# A nanobody against a stress-response A/B barrel protein

A largely helical surface rich in carboxylates and other polar groups poses a chemical problem: those groups are already well served by water, and a binder must replace the water it displaces while fitting around the nonpolar side chains between them. Such was the site on this target, a stress-response A/B barrel domain-containing protein from Clostridia. The structures and outcomes here were all computed, so any effect on binding is a plausible prediction rather than a measurement.

Target sequence: MTHHIIVKFLDTVSNKEELISQIDVLFSHATEIPGIQHVQTFSSCIDRANRYDLMIKMVFEPEILNVWDSSELHKKWKDDFGKYLAAKTIFDC

Starting nanobody: QVQLQESGGGLVQAGGSLRLSCAASGRTSSIYAMGWFRQAPGTEREFVAAINWSNGRTYYADSVKGRFTISIDKAKNTVYLQMNSLKPEDTAVYYCAANVVSGGIYGYHYWGQGTQVTVSS

In silico complex, binder last:
């Protein structure tokens, strides 16, 4: 399956590029978790209404979702970056 | 445990170019990203560019996009900042920084001493 984390930053975030670069560093380690096969981050390229700021794509089998949810990396994501998010949406396909 | 040494700063006329280098030494296997920051007198330090060491993705402040290019030479543990079409507003001390994981904390924990870039009009 492909797991997508799609986020919008708070308007108070002054340098989105710096923040995205730090998120990219964190998630580039996700392939160290057994069963996570691929990880990639995508910056939004169009600055218009109804756009989010960042999408994180992860590839793993559905049974790995619980491994991801309980991982230290997932906890770091929530603890370190959760405060910058106005919205977060998950899409699995 | 990472040491960073910048070089390549100097005086240049507006419209000119400079290339900055930052050599990393010590425990370089712990580096996940390298960044360039700058600080002009009386201002806060600002982000310029970053490169992710593992995937090669680059990030730029809006003020430098299209003019500056960050790159790495992994064999030399060196990051570069190619600065083209320089403006007087680019005048600052430029700092190299290393993003490492220490105790589960991500961030720029190691910094060079800086190199002065002066752009005359």
């Amino acid at each position: 399956m492909t797991h997508h984390i799609i986020v919008k930053f708070l308007d108070t975030v002054s340098n989105k590029e710096e923040l995205i670069s730090q998120i990219d560093v964190l998630f580039s380690h996700a392939t160290e978790i057994p069963g996570i096969q691929h990880v990639q981050t995508f910056s939004s390229c169009i600055d218009r209404a109804n756009r989010y700021d960042l999408m994180i794509k992860m590839v793993f089998e559905p049974e790995i979702l619980n491994v991801w949810d309980s991982s230290e990396l997932h906890k770091k994501w929530k603890d370190d970056f959760g405060k910058y998010l106005a919205a977060k949406t998950i899409f699995d396909c | 445990q990472v040491q960073l040494q910048e070089s390549g700063g100097g005086l240049v006329q507006a419209g000119g170019s400079l290339r900055l280098s930052c050599a990393a030494s010590g425990r370089t296997s712990s580096i996940y990203a390298m960044g360039w920051f700058r600080q002009a007198p009386g201002t806060e330090r600002e982000f310029v560019a970053a490169i992710n060491w593992s995937n090669g993705r680059t990030y730029y402040a809006d003020s430098v996009k299209g003019r500056f290019t960050i790159s790495i030479d992994k064999a030399k543990n060196t990051v570069y900042l190619q600065m083209n079409s320089l403006k007087p507003e680019d005048t600052a001390v430029y700092y190299c920084a290393a993003n490492v994981v220490s105790g589960g904390i991500y961030g720029y924990h190691y910094w060079g001493q800086g190199t002065q870039v002066t752009v005359s009009s």

Numbering ran sequentially along each chain, without an antibody scheme. At the start, the binder's CDR1 placed Tyr32 against target Val25 and His29. In CDR2, Asn52, Asn55 and Tyr59 hydrogen-bonded to target Asp24, while Arg57 reached the backbone of target Thr41. Framework residues Phe37, Phe47 and Tyr60 met the target around Glu17 and Glu18.

Each trial made substitutions in the binder and was compared with the best design so far, called the template.

## Trial 1: Arg57 to Lys

Changing Arg57 to Lys in CDR2 scored about level with the template, which was retained. Lysine kept the positive charge and the hydrogen bond to the backbone of target Thr41, and added another to that residue. Binder Asn52 also gained one to target Ser28, yet these additions brought no clear benefit.

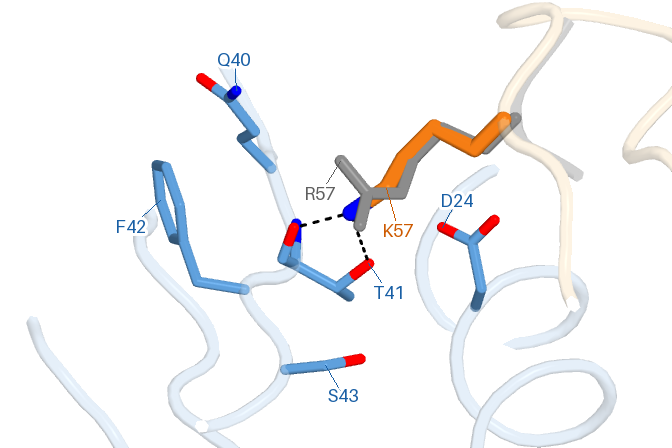
Arg57 to Lys near target Asp24, Gln40 and Thr41, with the old side chain gray, the new one orange and target residues blue. These views use one predicted model apiece and draw its polar contacts as dashes; the discussion ignores those that don't recur across predictions.

## Trial 2: Tyr32 to Lys, Tyr59 to Lys

Replacing both Tyr32 and Tyr59 with Lys scored far below the template. Tyr32 had covered target Val25 and His29, while Tyr59 had lain across Glu17, Ile20, Ser21 and Asp24. The variant had no reliable placement on the target. Flexible lysines may have been poor replacements for flat rings, even beside an acidic surface.

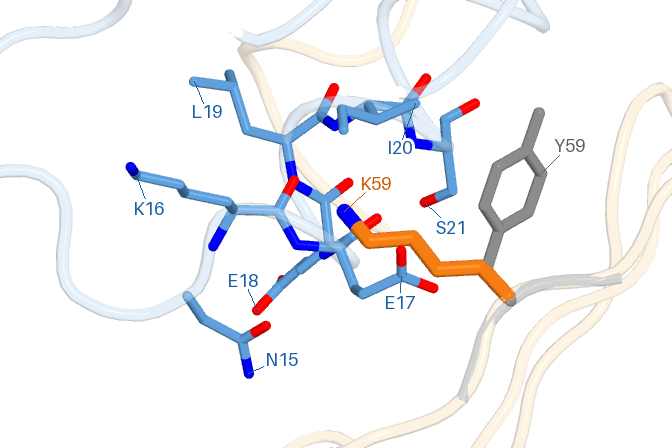
Tyr59 to Lys, overlaid on the template's pose near target Glu17, Ile20 and Ser21.

## Trial 3: Arg57 to Val, Tyr59 to Arg, Tyr106 to Ser

Together, Arg57 to Val, Tyr59 to Arg and Tyr106 to Ser scored far below the template. Valine's side chain could not hydrogen-bond to target Thr41, and the ring at 59 was gone; Tyr106, in CDR3, had made no consistent contact. No dependable complex emerged, and the effects could not be separated.

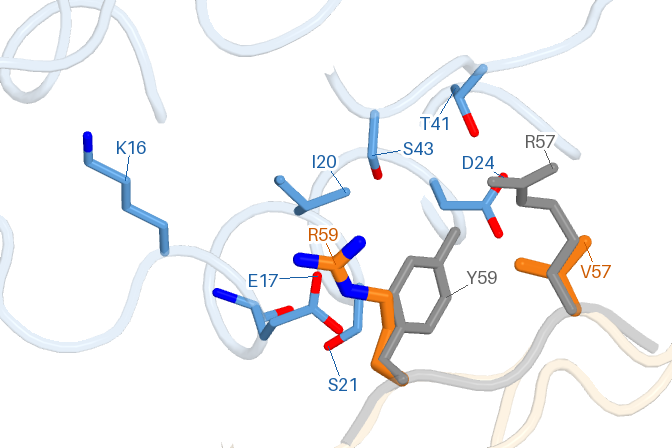
Tyr59 to Arg and Arg57 to Val, overlaid on the template's pose near target Ile20, Asp24 and Thr41.

## Trial 4: Ala33 to Met, Ala50 to Glu, Tyr108 to Asp

The combination of Ala33 to Met, Ala50 to Glu and Tyr108 to Asp fell far below the template. Ala33 had only grazed target Val25, and the other two had grazed Ser21. The docking became uncertain, perhaps through crowding where the alanines had been, or through added negative charge near an acidic helix.

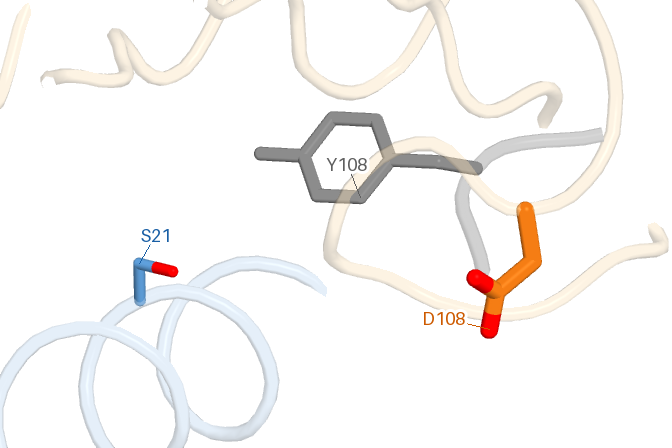
Tyr108 to Asp, overlaid on the template's pose beside target Ser21.

## Trial 5: Arg57 to Phe, Tyr59 to Leu

With Arg57 changed to Phe and Tyr59 to Leu, the design scored far below the template. Neither nonpolar side chain could supply the former hydrogen bonds to target Thr41 and Asp24. That may explain why no convincing arrangement was found, though neither substitution was tested alone.

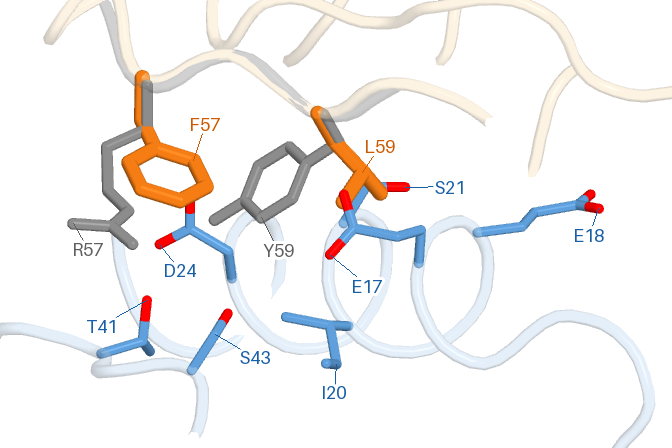
Tyr59 to Leu and Arg57 to Phe, overlaid on the template's pose near target Ile20, Asp24 and Thr41.

## Trial 6: Tyr32 to Ala, Ala50 to Thr, Tyr59 to Val

A variant carrying Tyr32 to Ala, Ala50 to Thr and Tyr59 to Val also scored far below the template. Two rings that had rested on the target helix gave way to small side chains, while threonine added bulk near target Ser21. Lost packing was a plausible cause, but the pose was too uncertain to tell.

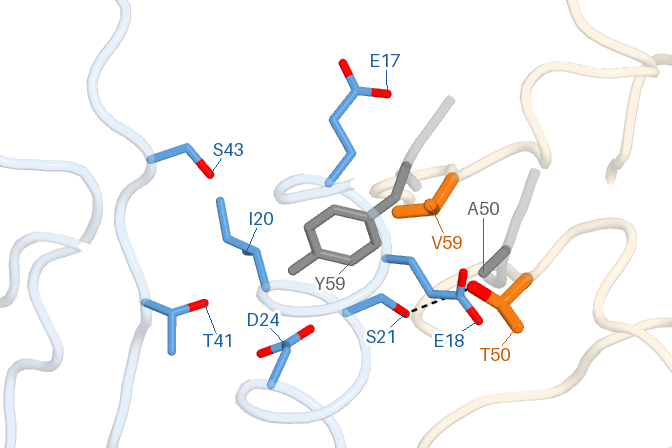
Tyr59 to Val and Ala50 to Thr near target Ile20, Ser21 and Asp24.

## Trial 7: Tyr32 to His, Arg57 to Ile, Tyr106 to Trp

Substituting His for Tyr32, Ile for Arg57 and Trp for Tyr106 left the design far below the template. Histidine offered target Val25 and His29 a smaller ring, isoleucine removed the donor to Thr41, and tryptophan enlarged a residue with no stable contact. Without a trustworthy pose, the cause remained open.

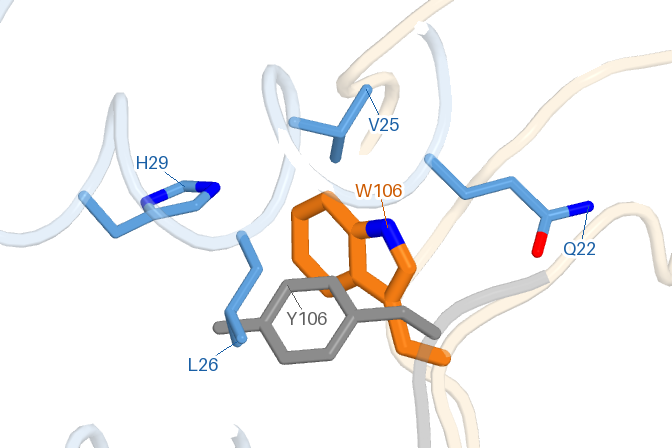
Tyr106 to Trp, overlaid on the template's pose near target Gln22, Val25, Leu26 and His29.

## Trial 8: Gly103 to Asn

Gly103 to Asn, in CDR3, scored much the same as the template and was not kept. Neither residue engaged the target consistently, which probably explained the tolerance. Elsewhere, binder Asn52 bonded to target Ser28 and binder Tyr106 leaned on target Lys76, without evident advantage.

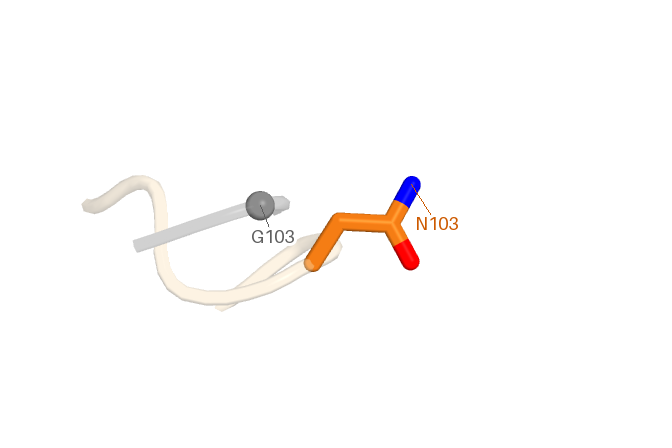
Gly103 to Asn, with no target residue close enough to be drawn.

## Trial 9: Ala33 to Asp

On its own, Ala33 to Asp in CDR1 scored far below the template. Alanine's methyl group had lightly touched target Val25, whereas the variant could not be placed with any certainty. A carboxylate there would presumably have shed water only to face hydrocarbon.

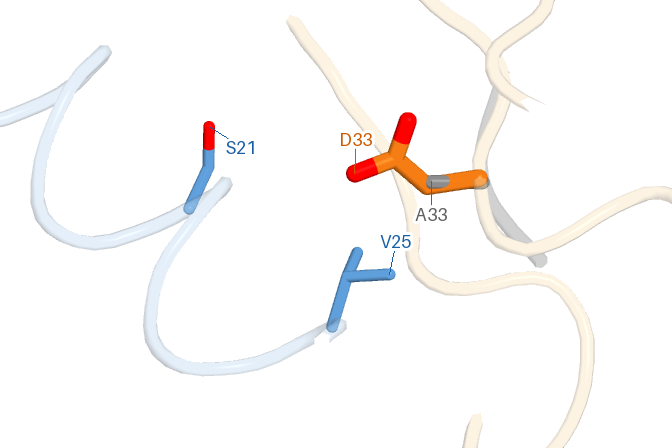
Ala33 to Asp, overlaid on the template's pose near target Ser21 and Val25.

## Trial 10: Tyr32 to Asp

Tyr32 to Asp scored above the template and replaced it. Aspartate still packed against target Val25 but exchanged the ring's contact with His29 for a hydrogen bond. Binder Tyr106 also settled against target Phe81. Unlike its neighbor at 33, this carboxylate had a polar partner, which probably made the difference.

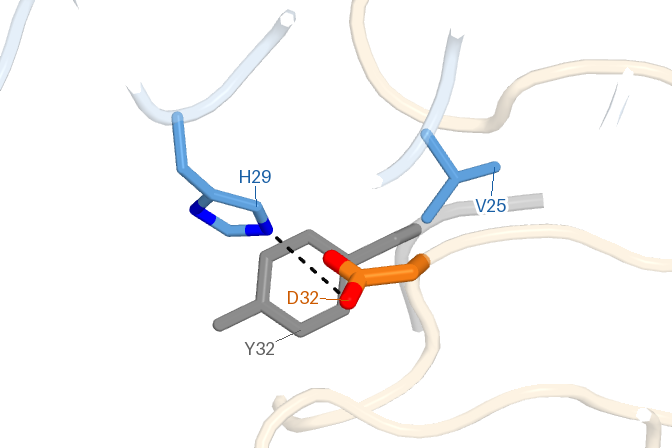
Tyr32 to Asp beside target Val25 and His29.

## Trial 11: Arg57 to Lys

In the Asp32 background, Arg57 to Lys scored on a par with the template, which stayed unchanged. Arginine here only brushed target Asp24, Gln40 and Thr41, while lysine made hydrogen bonds to Thr41, including its backbone. Bonds this near the edge of the interface may have been little better than bonds to water.

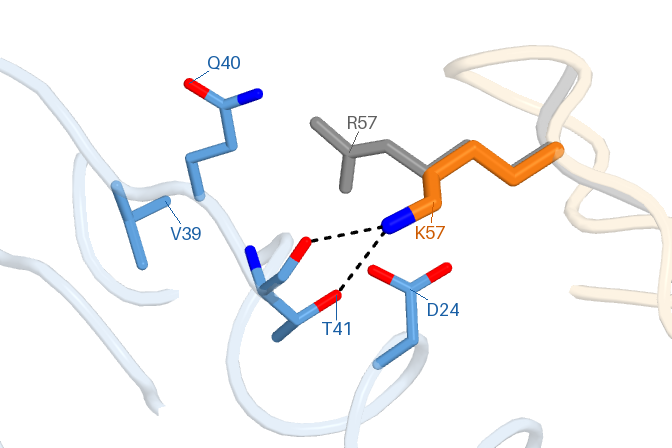
Arg57 to Lys near target Asp24, Gln40 and Thr41.

## Trial 12: Tyr59 to Glu

The single substitution Tyr59 to Glu scored far below the template. Tyrosine had spanned target Glu17, Ile20, Ser21 and Asp24, hydrogen-bonding to the last; with glutamate, no credible pose remained. Charge repulsion may have contributed, but basic and aliphatic replacements had also fared poorly in combinations, suggesting that the ring and its hydroxyl mattered.

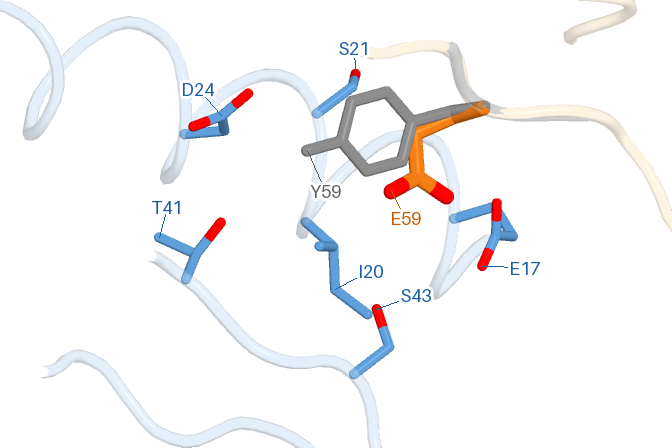
Tyr59 to Glu, overlaid on the template's pose near target Glu17, Ile20, Ser21 and Asp24.

## Trial 13: Ser54 to Leu, Arg57 to Lys, Val101 to Tyr

Ser54 to Leu, Arg57 to Lys and Val101 to Tyr together scored above the template, and all were carried forward. In CDR2, serine had scarcely reached target Ser28, but leucine packed against both Ser28 and His29. Tyr101 in CDR3 maintained valine's contact with His29, and Lys57 again bonded to Thr41, while binder Tyr59 lost its packing on Glu17. Since lysine alone had been neutral, fuller coverage around His29 was a likely explanation, though neither Leu54 nor Tyr101 was isolated.

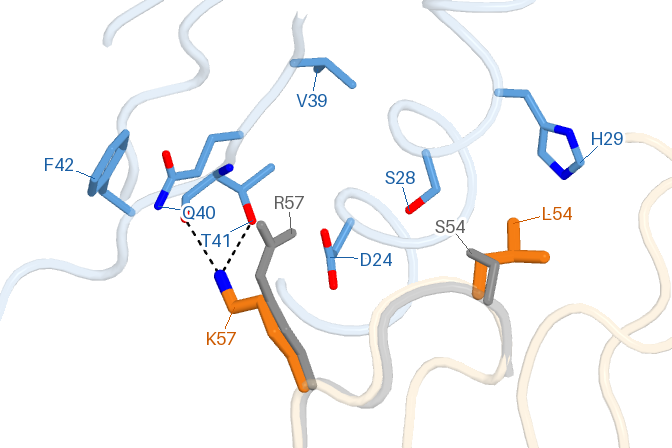
Arg57 to Lys and Ser54 to Leu near target Ser28, His29 and Thr41.

## Trial 14: Ile105 to His, Tyr106 to Ser

The CDR3 pair Ile105 to His and Tyr106 to Ser scored above the template and became the new one. Isoleucine had merely skimmed target Asp80, whereas histidine hydrogen-bonded to it. Tyr106 had by then been packing against target Leu19, Gln22, Phe81 and Tyr84. Serine gave up much of that, but bonded to Asp80 through both backbone and side chain and packed against Asp80 and Phe81.

Binder Ser102 also gained a backbone hydrogen bond to target Lys76, and binder Ala33 and Asn52 closed onto Val25. The pair seemed to trade bulk for a polar network suited to a carboxylate.

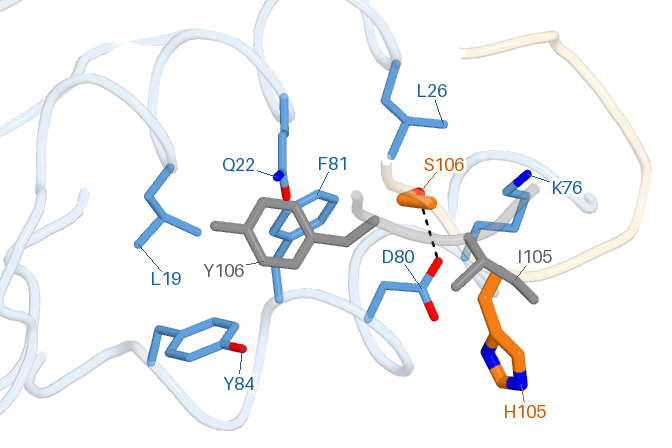
Tyr106 to Ser and Ile105 to His near target Lys76, Asp80 and Phe81.

## Trial 15: Asn52 to Arg

Asn52 to Arg, in CDR2, scored far below the template. Asparagine had hydrogen-bonded to target Asp24 and Ser28 and packed on Val25. Arginine kept the Ser28 and Val25 contacts and formed a salt bridge with Asp24, as did binder Lys57. Binder Tyr59 and Asn99 added packing, but Ala33 lost target Val25, and Leu54 lost Ser28 and His29. The longer side chain apparently disturbed a close fit that salt bridges could not replace.

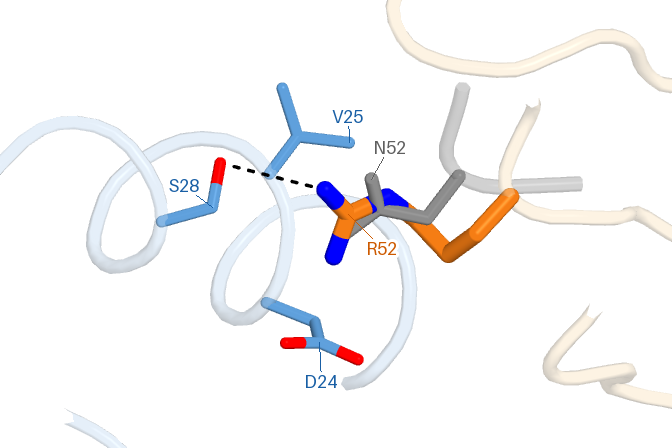
Asn52 to Arg beside target Asp24, Val25 and Ser28.

## Trial 16: Asn52 to Leu, Ser106 to Gly

Pairing Asn52 to Leu with Ser106 to Gly gave a design far below the template. Leucine packed on target Asp24 and Val25 without asparagine's hydrogen bonds, and glycine retained only the backbone bond to Asp80. Despite new contacts, including a salt bridge from binder Lys57 to Asp24, Ala33 and Leu54 again lost their packing. That echo of the arginine variant pointed to position 52, although glycine may have contributed.

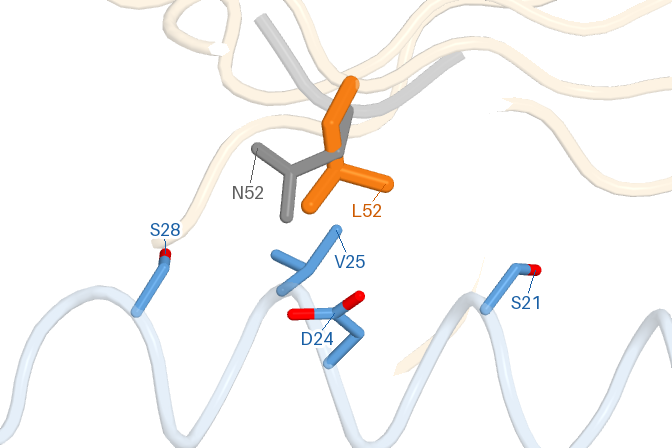
Asn52 to Leu near target Ser21, Asp24, Val25 and Ser28.

## The final design

The best design came from trial 14, carrying Asp32, Leu54, Lys57, Tyr101, His105 and Ser106. It scored far above the starting nanobody, and its interface was predicted with confidence.

Final nanobody: QVQLQESGGGLVQAGGSLRLSCAASGRTSSIDAMGWFRQAPGTEREFVAAINWLNGKTYYADSVKGRFTISIDKAKNTVYLQMNSLKPEDTAVYYCAANVYSGGHSGYHYWGQGTQVTVSS

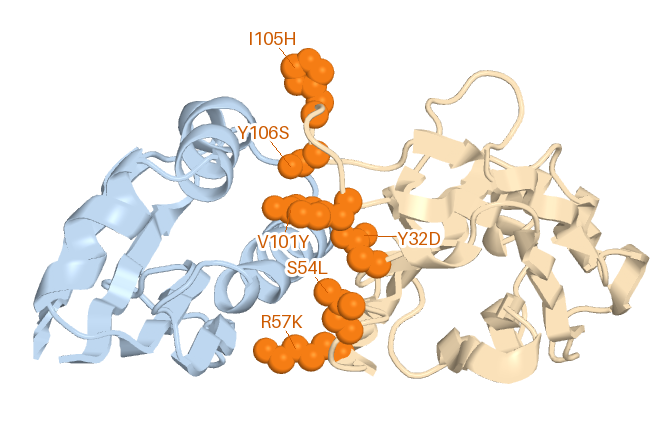
The final complex, with the target pale blue, the binder pale orange and side chains that differ from the start as orange spheres.

## What this target wanted from a binder

The predictions favored neutral hydrogen-bond donors around target Asp24: binder Asn52, Asn55 and Tyr59, whose ring also covered Ile20 and Ser21. Target Val25 suited the small Ala33, while His29 suited an acceptor at binder position 32, with Leu54 and Tyr101 packed alongside. On the other helix, the favored CDR3 offered His105 and Ser106 to Asp80, and the backbone of Ser102 and Gly104 to Lys76. Framework Phe37, Phe47 and Tyr60 remained around target Glu17 and Glu18, untested by substitution. At binder position 57, Arg and Lys served about equally.

The predictions argued against replacing Tyr59, putting a carboxylate at 33, or placing a long or nonpolar side chain at 52. Positive charge alone did not satisfy this acidic site; the favored designs combined well-placed hydrogen bonds with close packing.